The target is a hemerythrin-like domain-containing protein from an Alphaproteobacteria bacterium.

Target sequence: MIDAEHAELVNILNDMTEGYRSKDIGHCKESWQLFCEKLEQHFDSEEKIMASFNYVKEEHNNCHQKILGQTLAVGRDCETLEDWRGCLYQIRDEILSQILRHDLHFAEHLIGIGYNEH

Starting nanobody, numbered sequentially: QVQLVESGGGLVQAGGSLRLSCAASGSILSALVNGWYRQAPGKQRELVAAIFRRGITLYADSVKGRFTLSRDNAKNTVYLQMNSLKPEDTAVYYCNVYYYYDYWGQGTQVTVSS

Co-folded model of the target and the binder:
């Protein structure tokens, strides 16, 4: 379920924050890499669900690509703790918000195609 | 160590097509992301296309609909099919693999004449 996958993403972000608080750059990088991997897994699951209803929407998939690209760009060049502080801010306040808003639209969309009404 | 062998660049007229290949050697089998960047003279290196481990693929806006990135995991190879080429696509194209570290090819020149 999408809610379990959201909890996983939040837990990884919390692990990344703990890496920052512990001044552990390696842990920050490992957590960010895991976040990217699990984010792609999450979006891949959503795309497969949409396709199983014979309903593929380019705008939906383009949003996944944009969010993944942003997440990759944010952490790829981070080297110092201050870099990771900036990365954490961006992921928490910009990227996570986009993920959650996107998934709300996705859930509303599923209701519309698989369950009619009110 | 990962070594990247690029091929398929060259000179082509506007509207033409090229197919770039990037074969990786060594033990890297599942990159976090694999793709192509390009750098034109006097410009910064820019992303062209990237494919993530599970297959989600992103493209620069300037190449969407014209370029197609694909991957053959059995051959450890990524391909960039470039169609409807324009003079502004002229650049050195670099293969990139990311798994803990960035690995880069030496680059292959693509020149599109008008």
């Amino acid at each position: 379920m999408i809610d379990a996958e959201h909890a996983e993403l939040v837990n990884i972000l919390n692990d990344m924050t703990e890496g920052y608080r512990s001044k552990d750059i390696g842990h920050c990088k490992e957590s960010w890499q895991l976040f990217c991997e699990k984010l792609e897994q999450h979006f891949d699951s959503e795309e497969k669900i949409m396709a199983s209803f014979n309903y593929v929407k380019e705008e939906h998939n383009n949003c996944h690509q944009k969010i993944l690209g942003q997440t990759l760009a944010v952490g790829r060049d981070c080297e110092t703790l201050e870099d990771w502080r900036g990365c954490l801010y961006q992921i928490r306040d910009e990227i996570l918000s986009q993920i959650l808003r996107h998934d709300l639209h996705f859930a509303e969309h599923l209701i519309g195609i698989g369950y009619n009404e009110h | 160590q990962v070594q990247l062998v690029e091929s398929g660049g060259g000179l082509v007229q506007a509207g033409g097509s090229l197919r770039l290949s990037c074969a990786a050697s060594g033990s890297i089998l599942s990159a976090l992301v694999n793709g192509w960047y390009r750098q034109a003279p006097g410009k910064q290196r820019e992303l062209v296309a990237a494919i993530f481990r599970r297959g989600i693929t992103l493209y620069a806006d300037s190449v969407k609909g014209r370029f197609t990135l694909s991957r053959d995991n059995a051959k450890n190879t990524v391909y960039l099919q470039m169609n409807s080429l324009k003079p502004e696509d002229t650049a050195v194209y670099y293969c990139n693999v990311y798994y803990y570290y960035d690995y880069w090819g030496q680059g292959t020149q693509v020149t599109v004449s008008s």

Every structure and binding effect described here is a computational prediction, not a measurement.

## Mutant 1

What's the likely effect of changing the binder's arginine 54 to histidine and leucine 58 to asparagine?

Result: Likely a large loss in predicted binding. In the parent, binder Arg54 lies against target Glu40, Gln41 and Asp44, an acidic patch that should suit its positive charge, while Leu58 rests on target Gln65. The mutant has no reliable docking, and either mutation could be responsible.

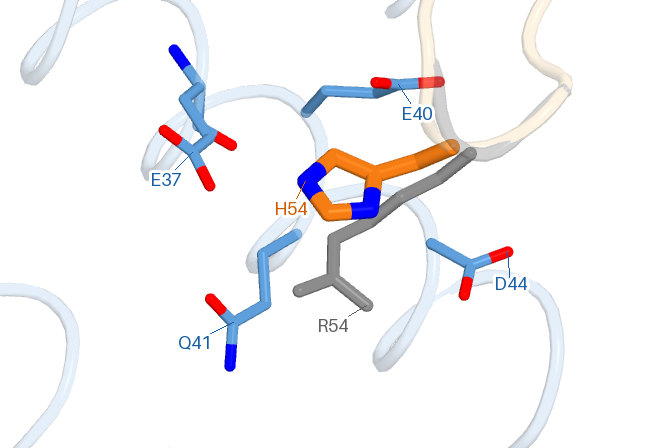
Arginine 54 to histidine, overlaid on the parent's pose near target Glu40 and Asp44, with the old side chain gray, the new orange and target residues blue. Here and below, any dashes link polar atoms that lie close in one sampled model; the text counts only contacts that most of the models share.

## Mutant 2

Are arginine 53 to asparagine, arginine 54 to asparagine and isoleucine 56 to tyrosine predicted to make a stronger or weaker binder?

Result: Much weaker, by prediction. The parent's Arg53 forms a salt bridge with target Glu37, and its Ile56 nestles against target Glu40, Phe43 and Leu68. Removing two positive charges while adding bulk may explain why no convincing complex forms.

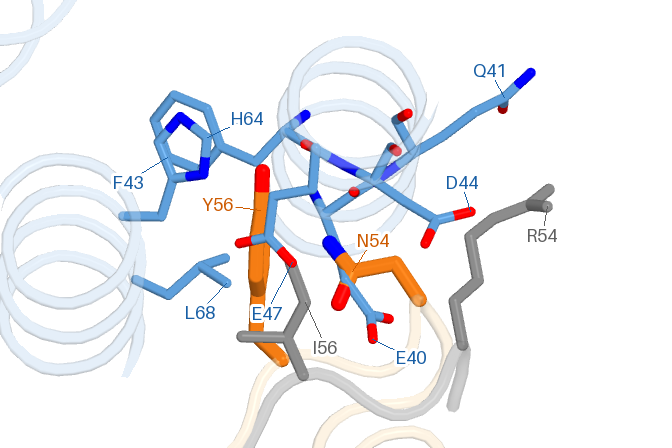
Isoleucine 56 to tyrosine and arginine 54 to asparagine, overlaid on the parent's pose near target Glu40, Phe43 and Asp44.

## Mutant 3

Are arginine 53 to tyrosine and threonine 57 to asparagine likely to hurt the interaction?

Result: Yes, they are expected to hurt it badly, leaving the binder's placement uncertain. Tyrosine cannot replace the salt bridge to target Glu37. The parent's Thr57 bonds to target Gln65 through backbone, so the lost charge seems the likelier cause.

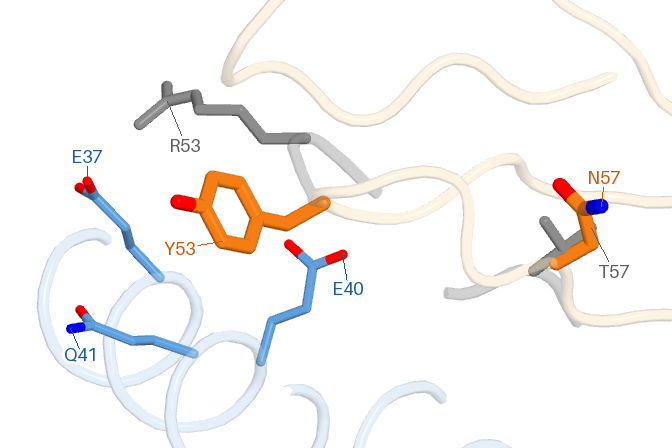
Arginine 53 to tyrosine and threonine 57 to asparagine, overlaid on the parent's pose with target Glu37, Glu40 and Gln41.

## Mutant 4

Going by predicted affinity, is it worth synthesizing phenylalanine 52 to tryptophan, leucine 58 to arginine and asparagine 96 to glutamine?

Result: No, this mutant is predicted to bind far worse. The parent's Phe52 sits against target Glu40, Leu68 and Leu72, and its Asn96 hydrogen-bonds to target Arg76. All three replacements are larger and may crowd the interface, but the model offers no dependable pose to check.

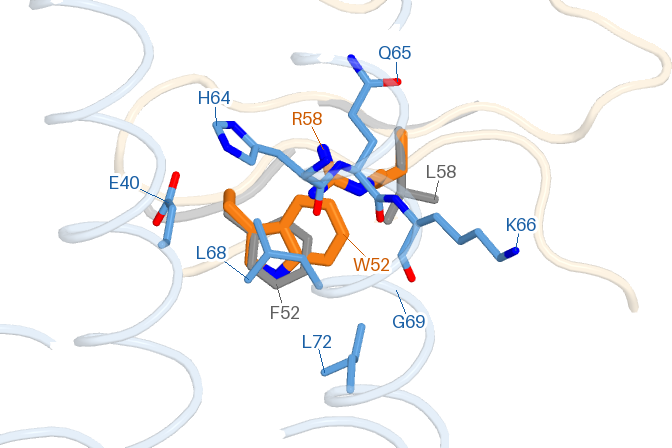
Phenylalanine 52 to tryptophan and leucine 58 to arginine, overlaid on the parent's pose near target Gln65, Leu68 and Leu72.

## Mutant 5

What's the effect of phenylalanine 52 to tryptophan, tyrosine 98 to valine and aspartate 102 to glutamate?

Result: Negative, strongly so in the prediction. Besides enlarging Phe52, this shrinks binder Tyr98, which touches target Trp32, Gln33 and Arg76, and lengthens Asp102, which pairs with that arginine. With no trustworthy docking, their effects cannot be separated.

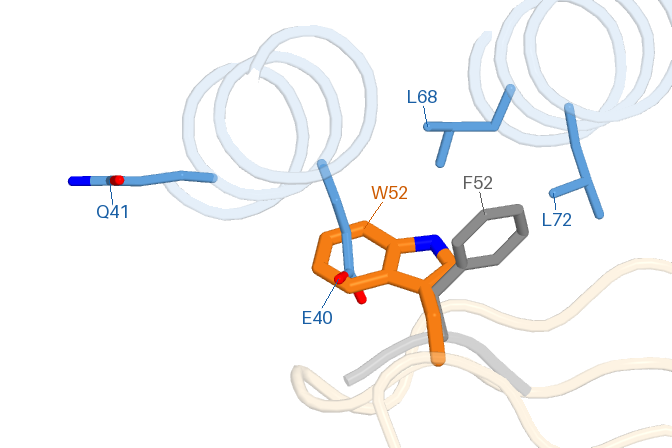
Phenylalanine 52 to tryptophan, overlaid on the parent's pose near target Glu40, Leu68 and Leu72.

## Mutant 6

What's the likely effect of asparagine 34 to alanine?

Result: Likely a gain in predicted binding, and this becomes the parent. Neither side chain at this CDR1 position makes lasting contact with the target, so contacts don't explain the gain. Alanine may help the binder's own loop settle.

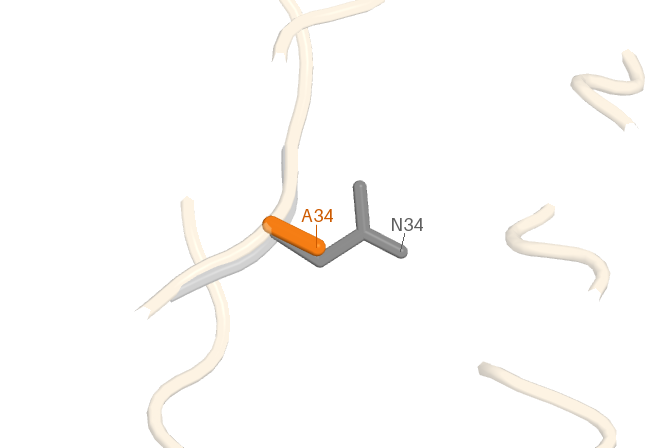
Asparagine 34 to alanine, with no target residue close enough to draw.

## Mutant 7

Are leucine 58 to valine and tyrosine 98 to leucine predicted to make a stronger or weaker binder?

Result: Stronger, by prediction, and both are carried forward. Binder Val58 settles against target Gln65 and Gly69, which leucine only grazed. Leu98 keeps the hydrophobic contact with target Trp32 but gives up tyrosine's hydrogen bond to Gln33.

Elsewhere, binder Tyr37 gains packing on target Arg76, and binder Arg45 gains a salt bridge to target Asp77. Binder Asp102 no longer sits near that like-charged aspartate, though it loses its packing on Arg76, and binder Tyr100 loses a backbone bond to target Lys29. The smaller pair may allow better seating overall.

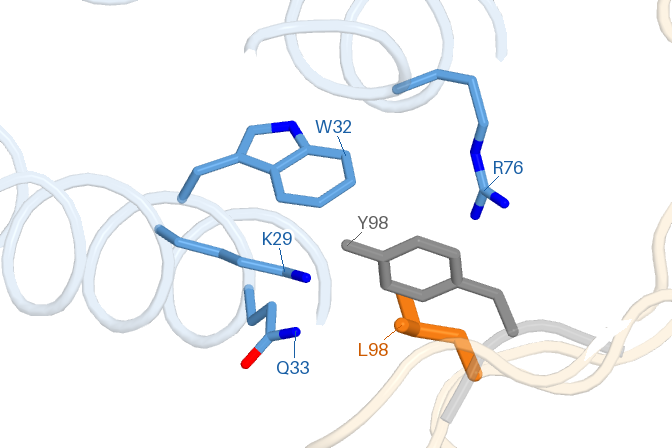
Tyrosine 98 to leucine, with target Lys29, Trp32, Gln33 and Arg76.

## Mutant 8

Are leucine 32 to glycine, arginine 53 to histidine and arginine 54 to aspartate likely to hurt the interaction?

Result: Yes, they are expected to hurt it. The binder moves, with His53 now meeting target Asn14 and Asp54 meeting target Thr17, Glu18 and Arg21. Glycine cannot copy Leu32's packing on target Gln33, Cys36 and Glu37, and the acidic patch presumably disfavors the reversed charge.

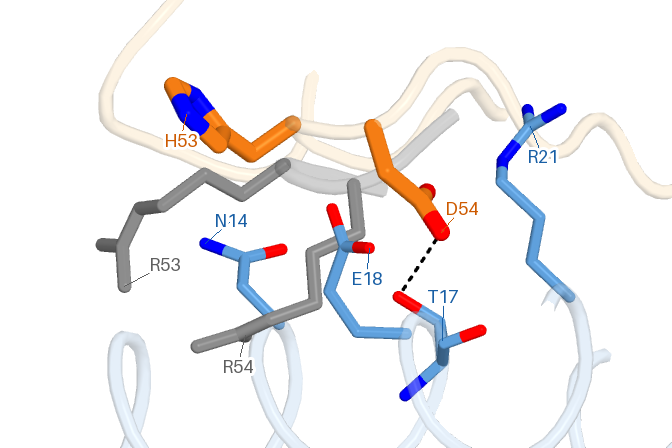
Arginine 54 to aspartate and arginine 53 to histidine, with the parent overlaid on the new pose near target Asn14, Thr17 and Arg21.

## Mutant 9

Is threonine 57 to aspartate worth synthesizing, judging by its predicted affinity?

Result: No, it is predicted to bind worse. Both side chains only brush target Gln65, yet binder Tyr37 loses its packing on target Arg76 and the Arg45 bridge to target Asp77 disappears. Added negative charge may suit this acidic face poorly, though the local contacts show no cause.

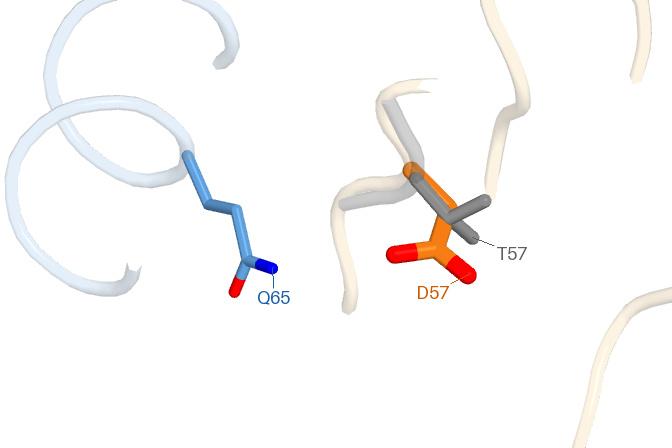
Threonine 57 to aspartate, beside target Gln65.

## Mutant 10

What's the effect of phenylalanine 52 to leucine and tyrosine 100 to phenylalanine?

Result: Negative, with a large predicted loss and no settled pose. Leucine offers less surface to target Leu68 and Leu72, while phenylalanine lacks the hydroxyl that lets binder Tyr100 hydrogen-bond to target Glu30. Either could matter.

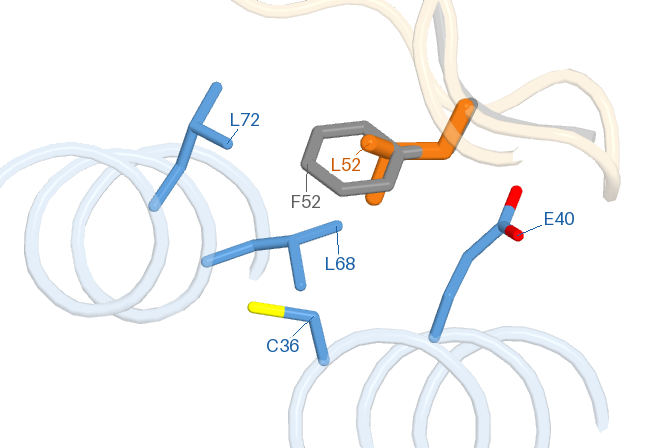
Phenylalanine 52 to leucine, overlaid on the parent's pose near target Glu40, Leu68 and Leu72.

## Mutant 11

What's the likely effect of serine 30 to asparagine?

Result: No real change is predicted, so the parent stays. This swaps one small polar CDR1 residue for another, and neither engages the target consistently.

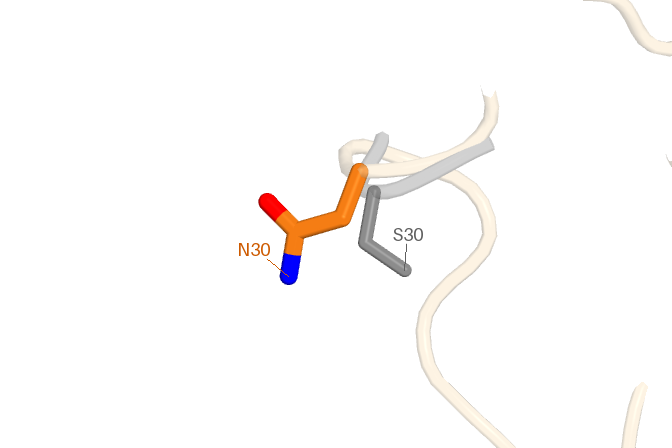
Serine 30 to asparagine, with no target residue within drawing range.

## Mutant 12

Are arginine 53 to histidine, isoleucine 56 to arginine and valine 58 to serine predicted to make a stronger or weaker binder?

Result: Much weaker, by prediction, with no credible docking. Mostly neutral histidine is a poor partner for target Glu37, arginine brings charge toward hydrophobic target Phe43 and Leu68, and serine offers less packing surface. Any of these could contribute.

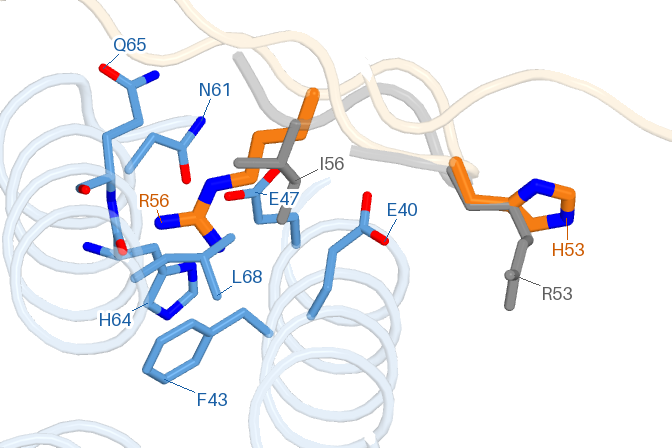
Isoleucine 56 to arginine and arginine 53 to histidine, overlaid on the parent's pose near target Glu40, Phe43 and Leu68.

## Mutant 13

Are valine 33 to aspartate and isoleucine 56 to valine likely to hurt the interaction?

Result: Yes, they are expected to hurt it severely, and the pose becomes unreliable. Binder Val33 leans on target Leu72, where burying a charge should be costly. Trimming Ile56 looks milder but is not tested alone.

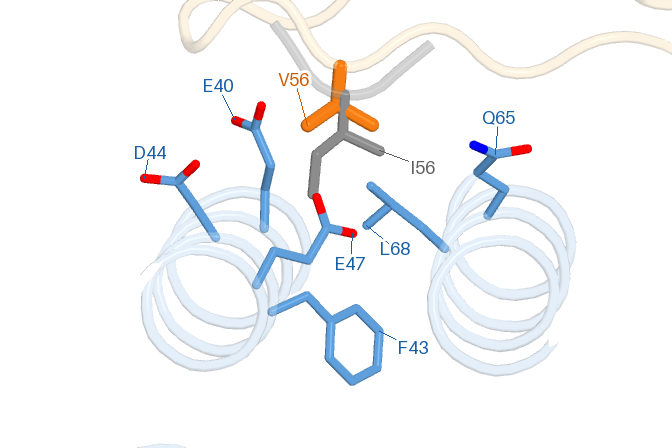
Isoleucine 56 to valine, overlaid on the parent's pose near target Glu40, Phe43 and Leu68.

## Mutant 14

Does its computed affinity make phenylalanine 52 to arginine worth synthesizing?

Result: No, it is predicted to bind far worse. This mutation alone leaves the binder without a convincing pose, despite acidic target Glu40 nearby. Since mutants carrying tryptophan or leucine here also fare badly, target Leu68 and Leu72 seem to favor phenylalanine's shape as well as its hydrophobicity.

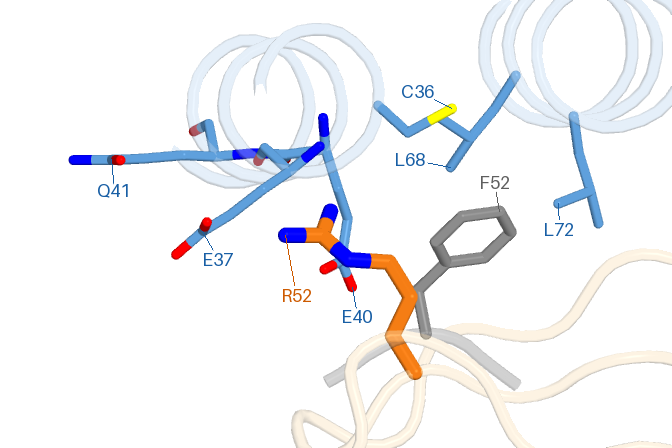
Phenylalanine 52 to arginine, overlaid on the parent's pose near target Glu40, Leu68 and Leu72.

## Mutant 15

What's the effect of leucine 32 to asparagine and tyrosine 99 to tryptophan?

Result: Negative, according to the prediction. Binder Asn32 loses leucine's packing on target Gln33, Cys36 and Glu37, while Trp99, like tyrosine, hardly reaches Gln33. The Arg45 salt bridge and a Tyr100 backbone bond also go. New contacts from binder Leu47 to target Leu72 and binder Leu98 to target Gln33 apparently do not compensate.

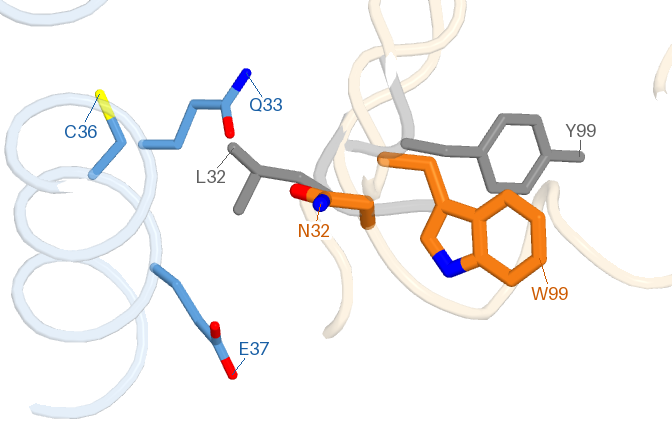
Leucine 32 to asparagine and tyrosine 99 to tryptophan, with target Gln33, Cys36 and Glu37.

## Mutant 16

What's the likely effect of arginine 53 to lysine, tyrosine 99 to serine and tyrosine 100 to lysine?

Result: Likely a gain in predicted binding, and all three pass into the parent. Binder Lys53 preserves the salt bridge to target Glu37 and the backbone bond to Glu40. Ser99 gains a backbone bond to target Gln33, while Lys100 gives up tyrosine's bonds to target Glu30 and Gln33. Extra positive charge or a less bulky CDR3 may help, but no mutation earns sole credit.

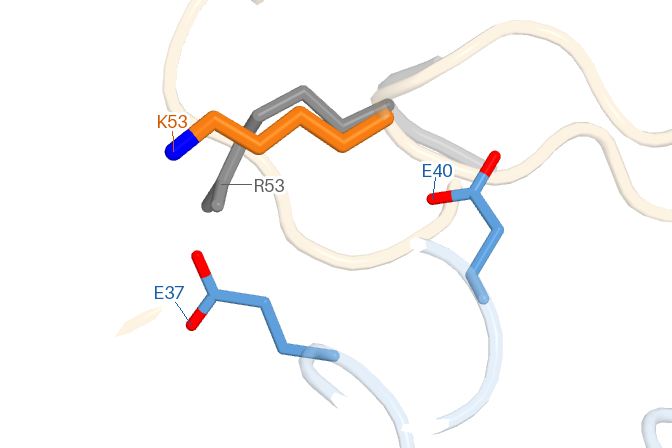
Arginine 53 to lysine, with target Glu37 and Glu40.

## Mutant 17

Are leucine 98 to phenylalanine and aspartate 102 to glutamate predicted to make a stronger or weaker binder?

Result: Much weaker, by prediction. Binder Phe98 touches target Lys29 and Gln33 as well as Trp32, and Glu102 still pairs with target Arg76, but the Arg45 bridge to target Asp77 is lost. Larger side chains may shift the seating, though these contacts hardly explain so large a drop.

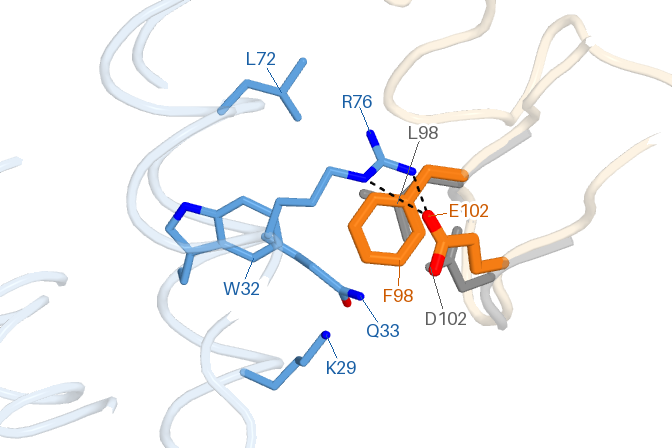
Leucine 98 to phenylalanine and aspartate 102 to glutamate, with target Trp32, Gln33 and Arg76.

## What the target favors

The best design is mutant 16, predicted to bind far better than the start, with a confidently modelled interface. It carries Ala34, Lys53, Val58, Leu98, Ser99 and Lys100.

Final sequence: QVQLVESGGGLVQAGGSLRLSCAASGSILSALVAGWYRQAPGKQRELVAAIFKRGITVYADSVKGRFTLSRDNAKNTVYLQMNSLKPEDTAVYYCNVLSKYDYWGQGTQVTVSS

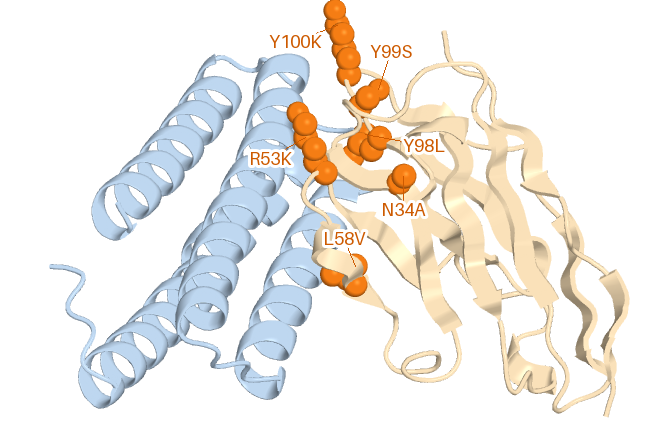
The final complex, with the target pale blue, the binder pale orange and side chains changed from the start as orange spheres.

The predictions favor a hydrophobic center, with binder Phe52, Val33 and Ile56 covering target Leu68, Leu72 and Phe43. Beside it, they favor positive side chains at binder positions 53 and 54, facing target Glu37 and Asp44, while the CDR2 backbone bonds to target Glu40.

Modest hydrophobic residues suit the edges: binder Leu32 on target Cys36, Val58 on target Gln65 and Leu98 on target Trp32. Binder Tyr37, Asn96 and Asp102 supply polar partners for target Arg76, and binder Arg45 pairs with target Asp77. Away from the contacts, alanine is preferred over asparagine at binder position 34.

The predictions argue against replacing the binder's Phe52, putting charge into the hydrophobic center, stripping positive charge from CDR2 or adding acid to it, and enlarging positions 98 and 102 together. Among the losses, only arginine at 52 and aspartate at 57 are tested alone, so the other warnings rest on combinations.